# Side-chain swaps in a nanobody against a Thermotoga ArsR-family regulator

An arginine in a loop was the most distinctive residue of this mostly helical site on an ArsR-family transcriptional regulator from Thermotoga, offering hydrogen bonds to the backbone of a nanobody. All structures and binding effects described here came from computer modelling, and none was measured.

Target sequence: MMNPTRLRILLLLSKKDMCVGKIAEILRMDQSAVSAQLKVLRHLNLVKAKRHGRYMRYKLNNKHVRNILREGFKYVLKTSQ

Starting nanobody: EVQLQASGGGLVQAGGSLRLSCAASGSSFVPLIWAWYRQSPGKERELVAKSLNEVTLYADSVKGRFTISNDAAKNTVDLQMNSLKPEDTAVYYCNALIIGGGGSGNPIYNVWGQGTQVTVSS

Computed backbone of the complex, before any changes:
Amino acid sequence: MMNPTRLRILLLLSKKDMCVGKIAEILRMDQSAVSAQLKVLRHLNLVKAKRHGRYMRYKLNNKHVRNILREGFKYVLKTSQ
Amino acid sequence: EVQLQASGGGLVQAGGSLRLSCAASGSSFVPLIWAWYRQSPGKERELVAKSLNEVTLYADSVKGRFTISNDAAKNTVDLQMNSLKPEDTAVYYCNALIIGGGGSGNPIYNVWGQGTQVTVSS
């Protein structure tokens, strides 16, 4: 369903809004690869982009996406030992 | 790469309070899951509390007395310990599941801090 890279991007964006460059830096990936993943996440309505000057910042799309992730976080906490 | 520094331990009388703190340092990383563990002599290390964003999980033995909190801007996690009991005496360890900041391997990995002694006298 969702590959590990897309999940990692969603986890980062659950912490704070970020541009492609910062996501790529943290994940140690090429910006083009991160952009490709963000394009998929945008198409799935999981993230959205907002213009900030000449740069695009990405964030979780809405409260519903955030709530779905929160339920997943509860599961992850209970099973991560 | 990423290092955790724990602080705030010490000696306190039963019924007292202590606040433990743990800071992550490094470059280009994000702590995803914070945890506090503790270990008493002769026992296995046990989970005390975990947090992922605003979601928390506590051991039954500390629920209602301990509060875990994190500060994403400072890359810190705290453990506020109230109503301390002699059975809370242990070495406390912070742990973080980190994304980024690592070398060439898996970008997600656990990092442990050194322990800090908490001693609760009766």
């Amino acid at each position: 369903m969702m590959n590990p890279t897309r999940l990692r991007i969603l986890l980062l964006l659950s912490k704070k809004d970020m541009c492609v460059g910062k996501i790529a830096e943290i994940l140690r990936m090429d910006q083009s690869a991160v952009s490709a993943q963000l394009k998929v996440l945008r198409h799935l309505n999981l993230v959205k982009a907002k213009r900030h000057g000449r740069y695009m910042r990405y964030k979780l799309n809405n409260k519903h996406v955030r709530n779905i992730l929160r339920e997943g976080f509860k599961y992850v906490l209970k099973t991560s030992q | 790469e990423v290092q955790l520094q724990a602080s705030g331990g010490g000696l306190v009388q039963a019924g007292g309070s202590l606040r433990l703190s743990c800071a992550a340092s490094g470059s280009s990383f994000v702590p995803l899951i914070w945890a506090w563990y503790r270990q008493s002599p002769g026992k296995e290390r046990e989970l005390v509390a975990k947090s992922l964003n605003e979601v928390t999980l506590y051991a039954d033995s500390v629920k209602g007395r301990f509060t875990i909190s994190n500060d994403a801007a400072k890359n810190t996690v705290d453990l506020q310990m109230n109503s301390l009991k002699p059975e809370d005496t242990a070495v406390y360890y912070c742990n973080a599941l980190i994304i980024g900041g690592g070398g060439s391997g898996n970008p997600i990995y656990n990092v442990w801090g050194q322990g800090t002694q908490v001693t609760v006298s009766s």

Residues are numbered sequentially along each chain, without an antibody numbering scheme. That arginine, target Arg28, initially bonded to the backbone of Gly102 and Gly103 in the binder's CDR3, while binder Ile99 rested against target Arg8 and Leu27. CDR1 lay around target Leu11, Leu12 and Lys15, and CDR2 covered the helix bearing target Arg70, Phe73 and Leu77. Each mutant was made from, and compared with, the template, meaning the best design so far. All swaps were in the binder.

1. Ile99Tyr, in CDR3, lowered the predicted affinity. Isoleucine had lain against target Arg8 and Leu27, and the model could not place the mutant reliably. A rigid aromatic ring may have fitted that space less well than an aliphatic chain.

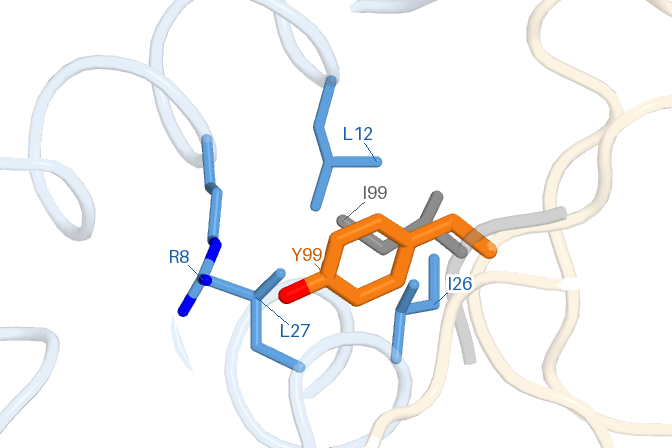
Ile99Tyr is shown with the old side chain in gray, the new one in orange, and target Arg8, Leu12, Ile26 and Leu27 in blue. Throughout, dashed lines are the polar contacts of just the one model drawn; the discussion ignores those that don't recur across predictions.

2. Asn53Ser, Val55Phe and Ile108Leu together were strongly disfavored by the calculation. Binder Asn53 had hydrogen-bonded to target Ser14 and Lys15, Val55 had nestled among target Arg70, Phe73, Lys74 and Leu77, and Ile108 had met target Arg8. Serine may have been too short or phenylalanine too bulky, but no trustworthy structure emerged and the effects could not be separated.

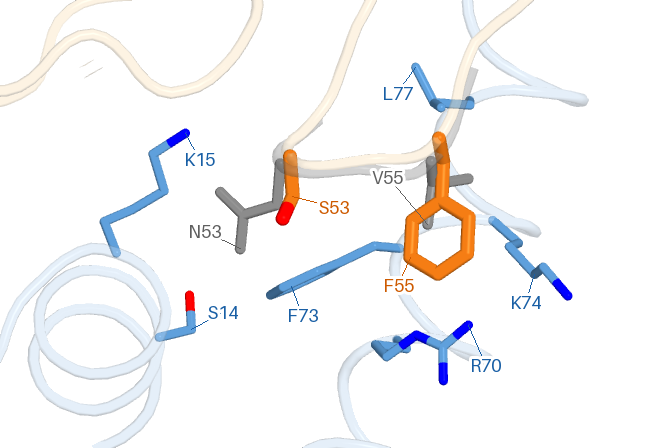
Val55Phe and Asn53Ser appear with target Ser14, Lys15, Arg70, Phe73, Lys74 and Leu77.

3. With Ile99Arg, the nanobody was much less likely to bind, by the model. Its placement was uncertain, but the old contacts suggested a reason: a positive charge would have sat beside the like-charged target Arg8 and the nonpolar Leu27.

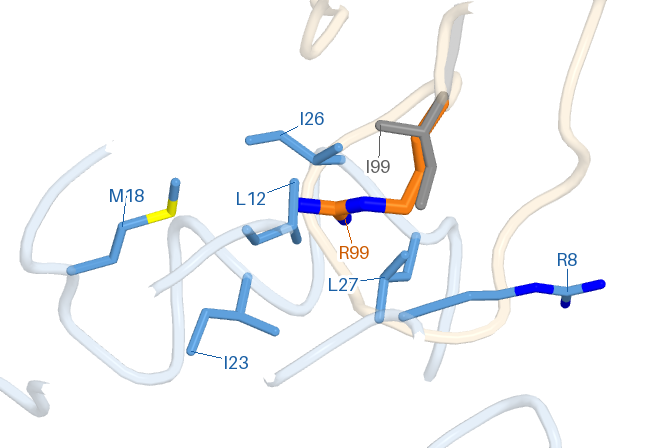
Ile99Arg is laid onto the template's pose, near target Arg8, Leu12, Ile26 and Leu27.

4. Combining Ile99Met, Gly100Ser and Gly101Ile gave a far lower predicted affinity. The two glycines had only grazed target Ile26 and Arg28, respectively, and the new contacts could not be established. Glycine permits backbone turns that other residues resist, so the loop's shape may have suffered, though this mutant implicated no single swap.

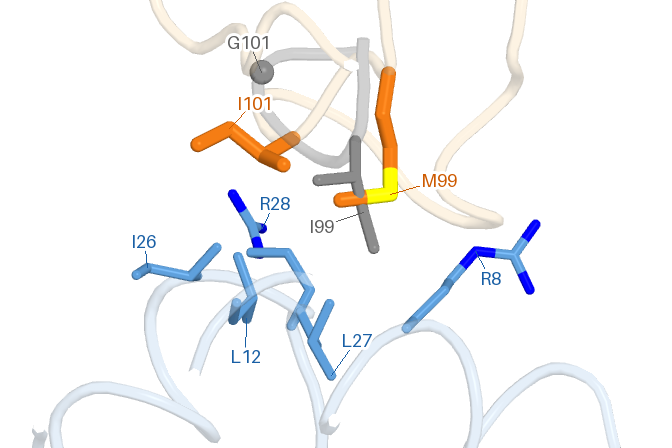
Ile99Met and Gly101Ile are drawn with target Arg8, Leu12, Ile26, Leu27 and Arg28.

5. Gly102Ser left the predicted affinity about the same. Serine kept the backbone hydrogen bond to target Arg28, an interaction that needs no particular side chain. Elsewhere, binder Leu32 lost contact with target Leu11. The swap was not carried forward.

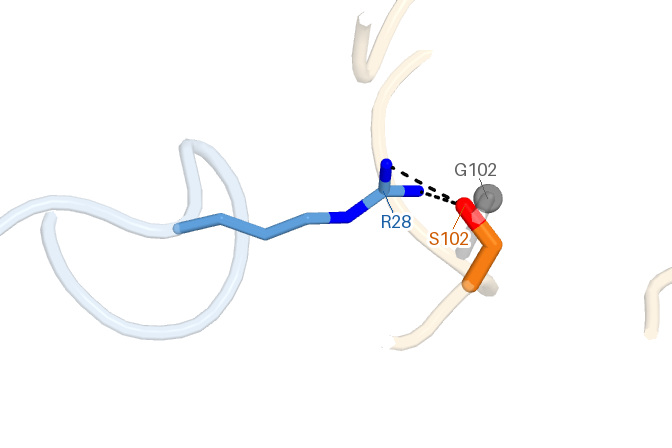
Gly102Ser is shown beside target Arg28.

6. The calculation strongly disfavored Gly101Val. The glycine had made only glancing contact with target Arg28, and the mutant had no dependable pose. Valine branches close to the backbone and probably restricted a turn the loop needed, as isoleucine at this position may have done in mutant 4.

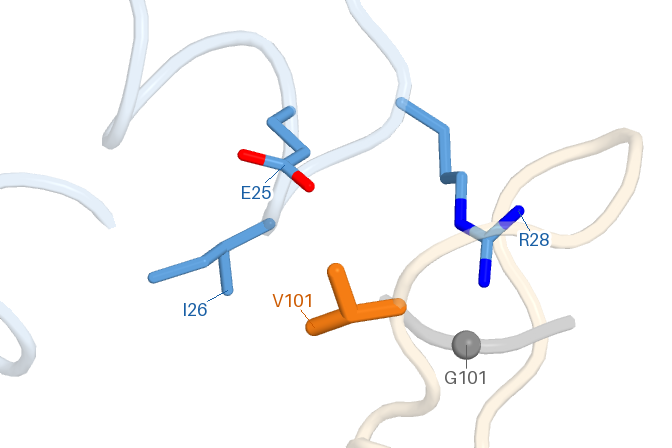
Gly101Val appears with target Glu25, Ile26 and Arg28.

7. The Gly103Asn mutant was about as likely to bind as the template, by the model. The backbone hydrogen bond to target Arg28 gave way to a faint contact, while binder Ile99 reached target Leu12. Either the changes offset each other or that bond mattered little. The template kept its glycine.

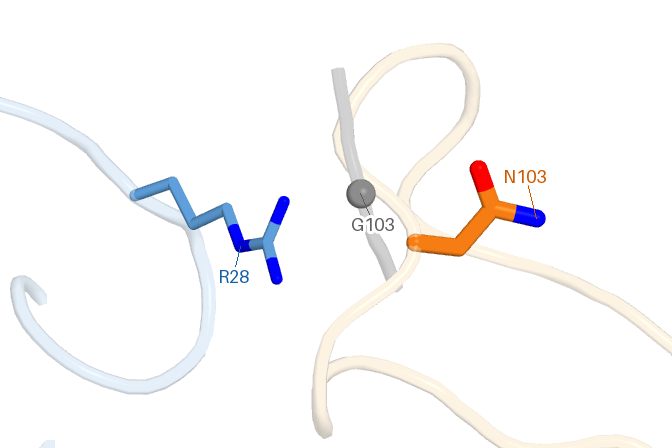
Gly103Asn is drawn next to target Arg28.

8. Val55Ile, in CDR2, was neither favored nor disfavored by the calculation. Like valine, isoleucine touched target Arg70, Phe73, Lys74 and Leu77. Binder Lys50 gained a hydrogen bond to the backbone of target Leu77, and binder Leu52 reached target Leu11 and Val76, while binder Leu32 left Leu11. A longer list of contacts thus brought no clear benefit, and valine stayed.

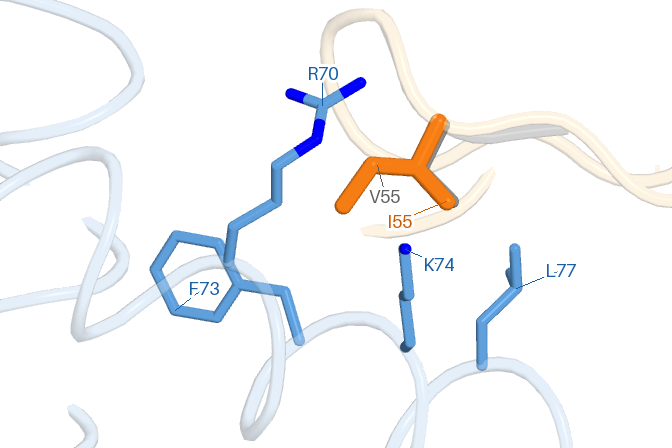
Val55Ile is shown among target Arg70, Phe73, Lys74 and Leu77.

9. Ile99Lys sharply reduced the predicted affinity. The model found no convincing arrangement to replace isoleucine's contacts with target Arg8 and Leu27. Lysine echoed arginine here, strengthening the inference that this partly nonpolar spot did not tolerate positive charge.

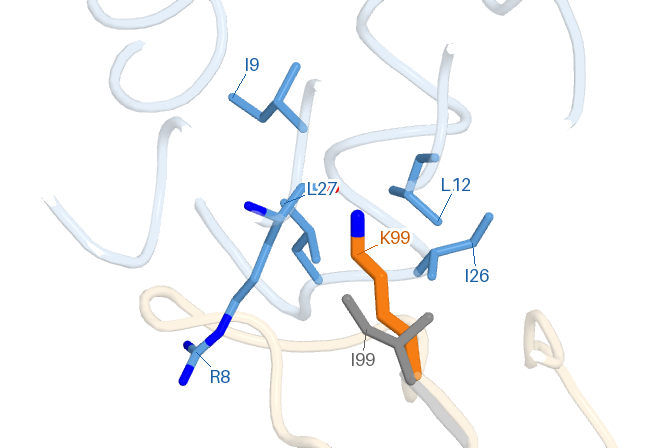
Ile99Lys is superimposed on the template's pose, with target Arg8, Ile9, Leu12, Ile26 and Leu27.

10. A mutant carrying Ile33Met, Leu52Thr and Gly102Pro was far less likely to bind, by the model. Binder Ile33 and Leu52 had both leaned on target Leu77, with Leu52 also meeting Phe73, and binder Gly102 had bonded to target Arg28. Threonine could have thinned the hydrophobic contact, and proline could have stiffened CDR3. Without a reliable structure, both ideas remained conjecture.

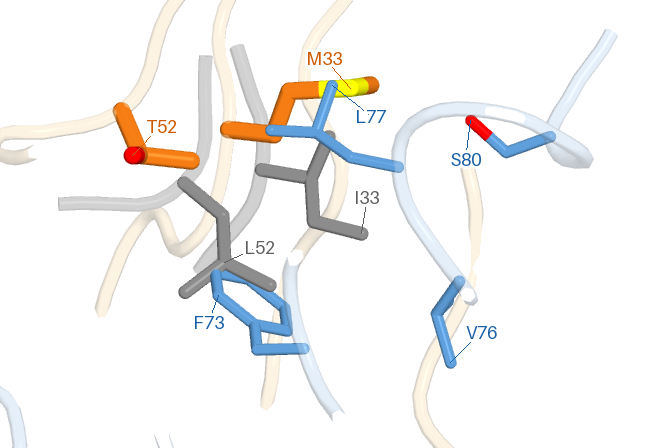
Leu52Thr and Ile33Met appear with target Phe73, Val76, Leu77 and Ser80.

11. Pro107Leu, in CDR3, sharply raised the predicted affinity. Proline had touched only target Arg8, whereas leucine spanned Arg8, Leu27 and Arg28. Binder Asn53 also gained contact with target Phe73, and binder Ile99 with target Ile26. An arginine has a hydrocarbon stem beneath its charged tip, so two arginines and a leucine plausibly formed a good surface for the longer nonpolar side chain. This mutant became the template.

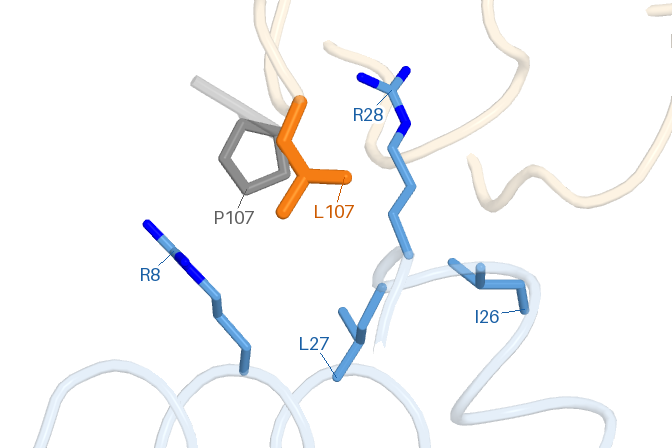
Pro107Leu is drawn with target Arg8, Ile26, Leu27 and Arg28.

12. Ser28Asn, Leu32Arg and Glu54Thr were, as a set, heavily disfavored by the calculation. Binder Ser28 had hydrogen-bonded to target Glu25, Leu32 had contacted target Leu11 and Lys15, and Glu54 had formed a salt bridge with target Arg70. The new pose was unresolved. Removing the acid and putting a positive charge near Lys15 were both plausible costs.

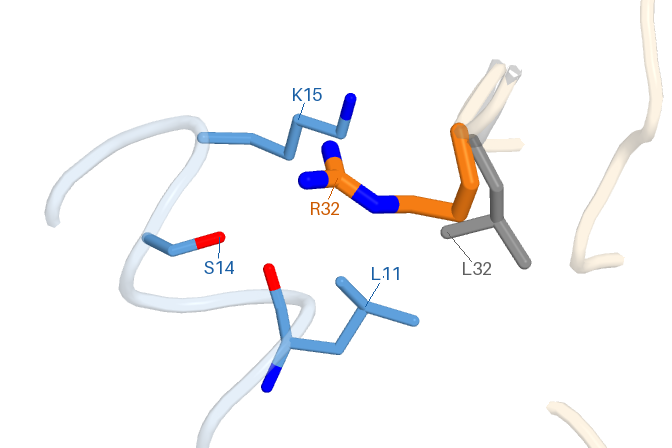
Leu32Arg is laid onto the template's pose beside target Leu11, Ser14 and Lys15.

13. For Glu54Trp, predicted affinity was much lower. Tryptophan spread across target Arg66, Arg70 and Phe73, but the salt bridge to Arg70 disappeared, and binder Asn53 lost its contact with Phe73. Charge pairing was apparently worth more here than broad coverage by a ring.

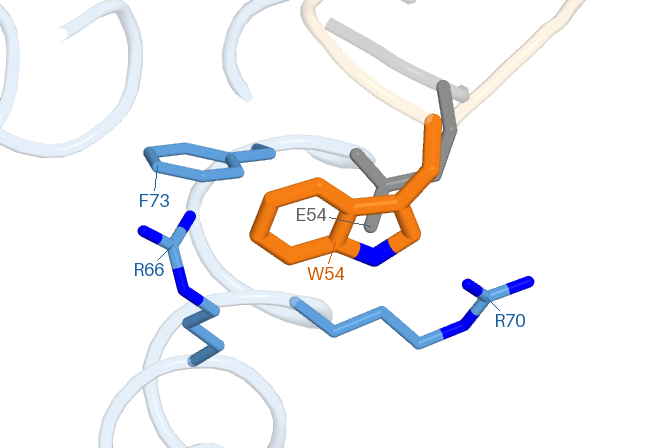
Glu54Trp is shown with target Arg66, Arg70 and Phe73.

14. Leu52His, Asn106Tyr and Leu107Asp made binding much less likely, by the model. Binder Leu52 had covered target Phe73 and Leu77, Leu107 had met target Arg8, Leu27 and Arg28, and Asn106 had merely brushed Arg28. The mutant could not be positioned with certainty. Replacing two leucines with polar residues probably sacrificed hydrophobic contact, and any attraction between aspartate and the arginines did not rescue the combination.

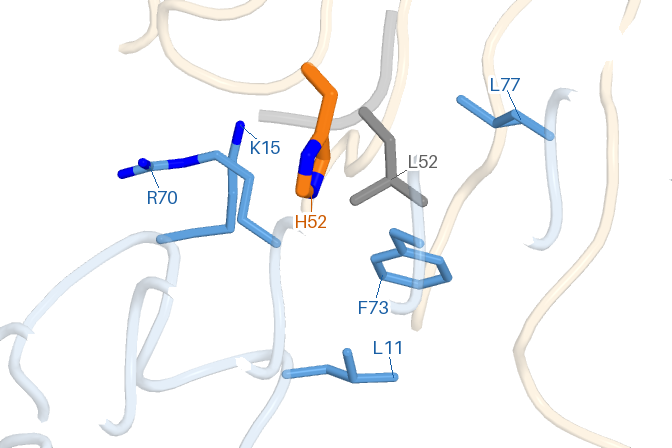
Leu52His appears with target Leu11, Lys15, Arg70, Phe73 and Leu77.

15. With Ser28Met, Asn53Gln and Glu54Leu, predicted affinity fell steeply. The original side chains had all made polar links: Ser28 to target Glu25, Asn53 to target Ser14 and Lys15, and Glu54 to target Arg70. No credible pose showed what replaced them. Loss of the salt bridge fitted mutant 13, although the other swaps may have contributed.

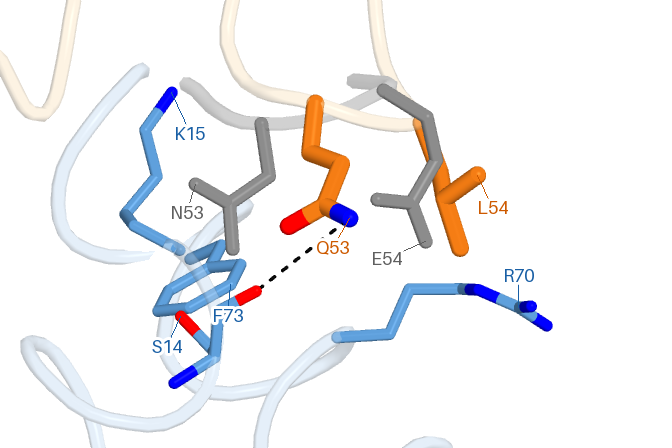
Asn53Gln and Glu54Leu are drawn with target Ser14, Lys15, Arg70 and Phe73.

16. Leu107Tyr was strongly disfavored by the calculation. Tyrosine lay against target Arg8 and hydrogen-bonded to it, but gave up leucine's contacts with Leu27 and Arg28. Binder Ile99 exchanged target Arg8 for Leu12, and binder Leu32 lost target Leu11. The added hydrogen bond seemed a poor substitute for leucine's fit across the patch.

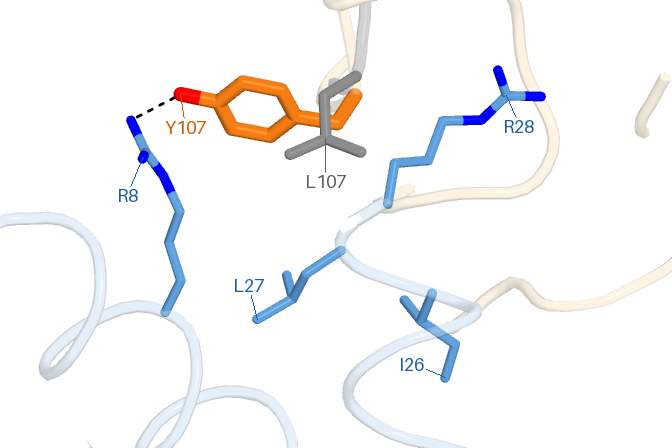
Leu107Tyr is shown near target Arg8, Ile26, Leu27 and Arg28.

17. Ile99Met alone made the nanobody more likely to bind, by the model. Isoleucine had contacted target Arg8, Ile26 and Leu27; methionine kept the first two and reached Leu12 in place of Leu27. The backbones of binder Gly101 and Ser104 gained hydrogen bonds to target Arg28, while binder Leu32 lost target Leu11. Being both flexible and uncharged may have let methionine fit where tyrosine, arginine and lysine had not. The result also pointed to the glycine swaps as the trouble in mutant 4, although that mutant lacked Leu107. Met99 joined Leu107 in the template.

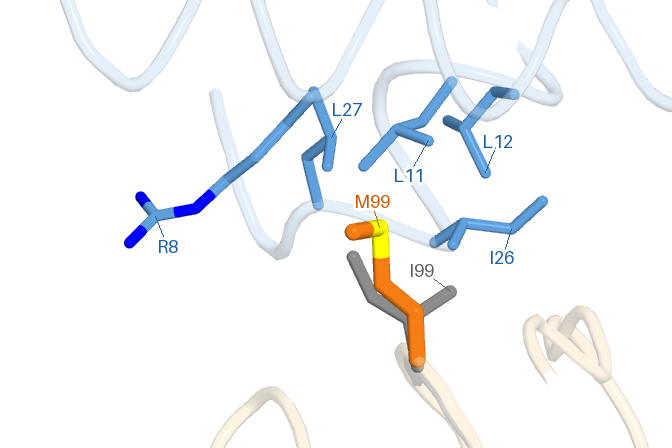
Ile99Met appears with target Arg8, Leu11, Leu12, Ile26 and Leu27.

18. Pro31Val, Leu32Tyr and Gly102Ser together were favored by the calculation. Binder positions 31 and 32 kept their backbone hydrogen bonds to target Lys15, and Tyr32 restored contact with target Leu11. Position 102 had no consistent target contact before or after this swap. Binder Met99 gained target Leu11 and Leu27 but lost Ile26, the backbone of binder Asn106 bonded to target Arg28, and binder Val30 left target Lys15. Better coverage of Leu11 was a possible explanation, but no single swap could be credited. All three were kept.

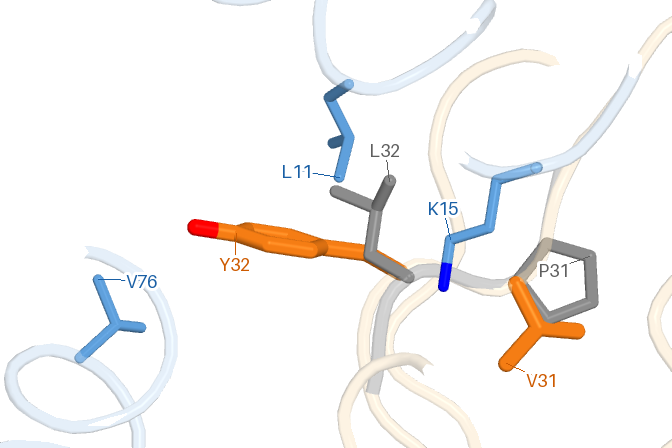
Leu32Tyr and Pro31Val are drawn with target Leu11, Lys15 and Val76.

Mutant 18 was the best design overall, carrying Pro31Val, Leu32Tyr, Ile99Met, Gly102Ser and Pro107Leu. Its predicted affinity was far higher than that of the starting nanobody, and its interface was modelled with confidence.

Final nanobody: EVQLQASGGGLVQAGGSLRLSCAASGSSFVVYIWAWYRQSPGKERELVAKSLNEVTLYADSVKGRFTISNDAAKNTVDLQMNSLKPEDTAVYYCNALIMGGSGSGNLIYNVWGQGTQVTVSS

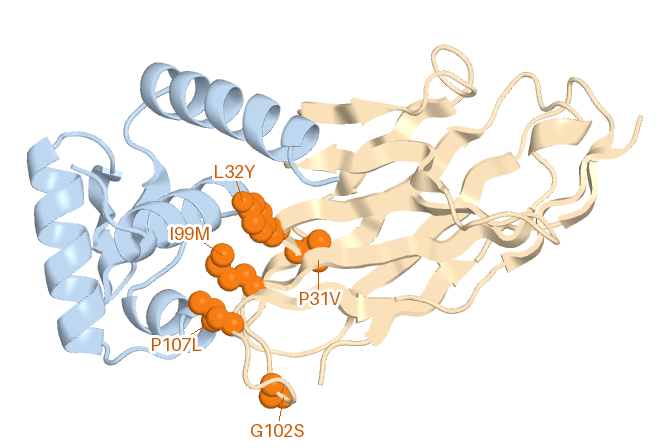
The whole final complex is shown with the target in pale blue, the binder in pale orange, and side chains that differ from the start as orange spheres.

Against this target, the predictions favored nonpolar, nonaromatic side chains at two CDR3 positions: leucine at 107, across target Arg8, Leu27 and Arg28, and methionine at 99, against target Arg8, Leu11, Leu12 and Leu27. Between them, a glycine-rich stretch offered its backbone to target Arg28, with glycine preferred at 101 and some latitude at 102 and 103. In CDR1, the favored design bonded to target Lys15 through its backbone and set Tyr32 against target Leu11. In CDR2, it paired Glu54 with target Arg70 and kept the hydrophobic Leu52 and Val55 over target Phe73 and Leu77. Binder Ser28 and Asn53 supplied hydrogen bonds, though neither was tested alone.

The predictions argued against positive charge at binder position 99, tyrosine at 99 or 107, a branched residue at 101, and trading the salt bridge at 54 for bulk.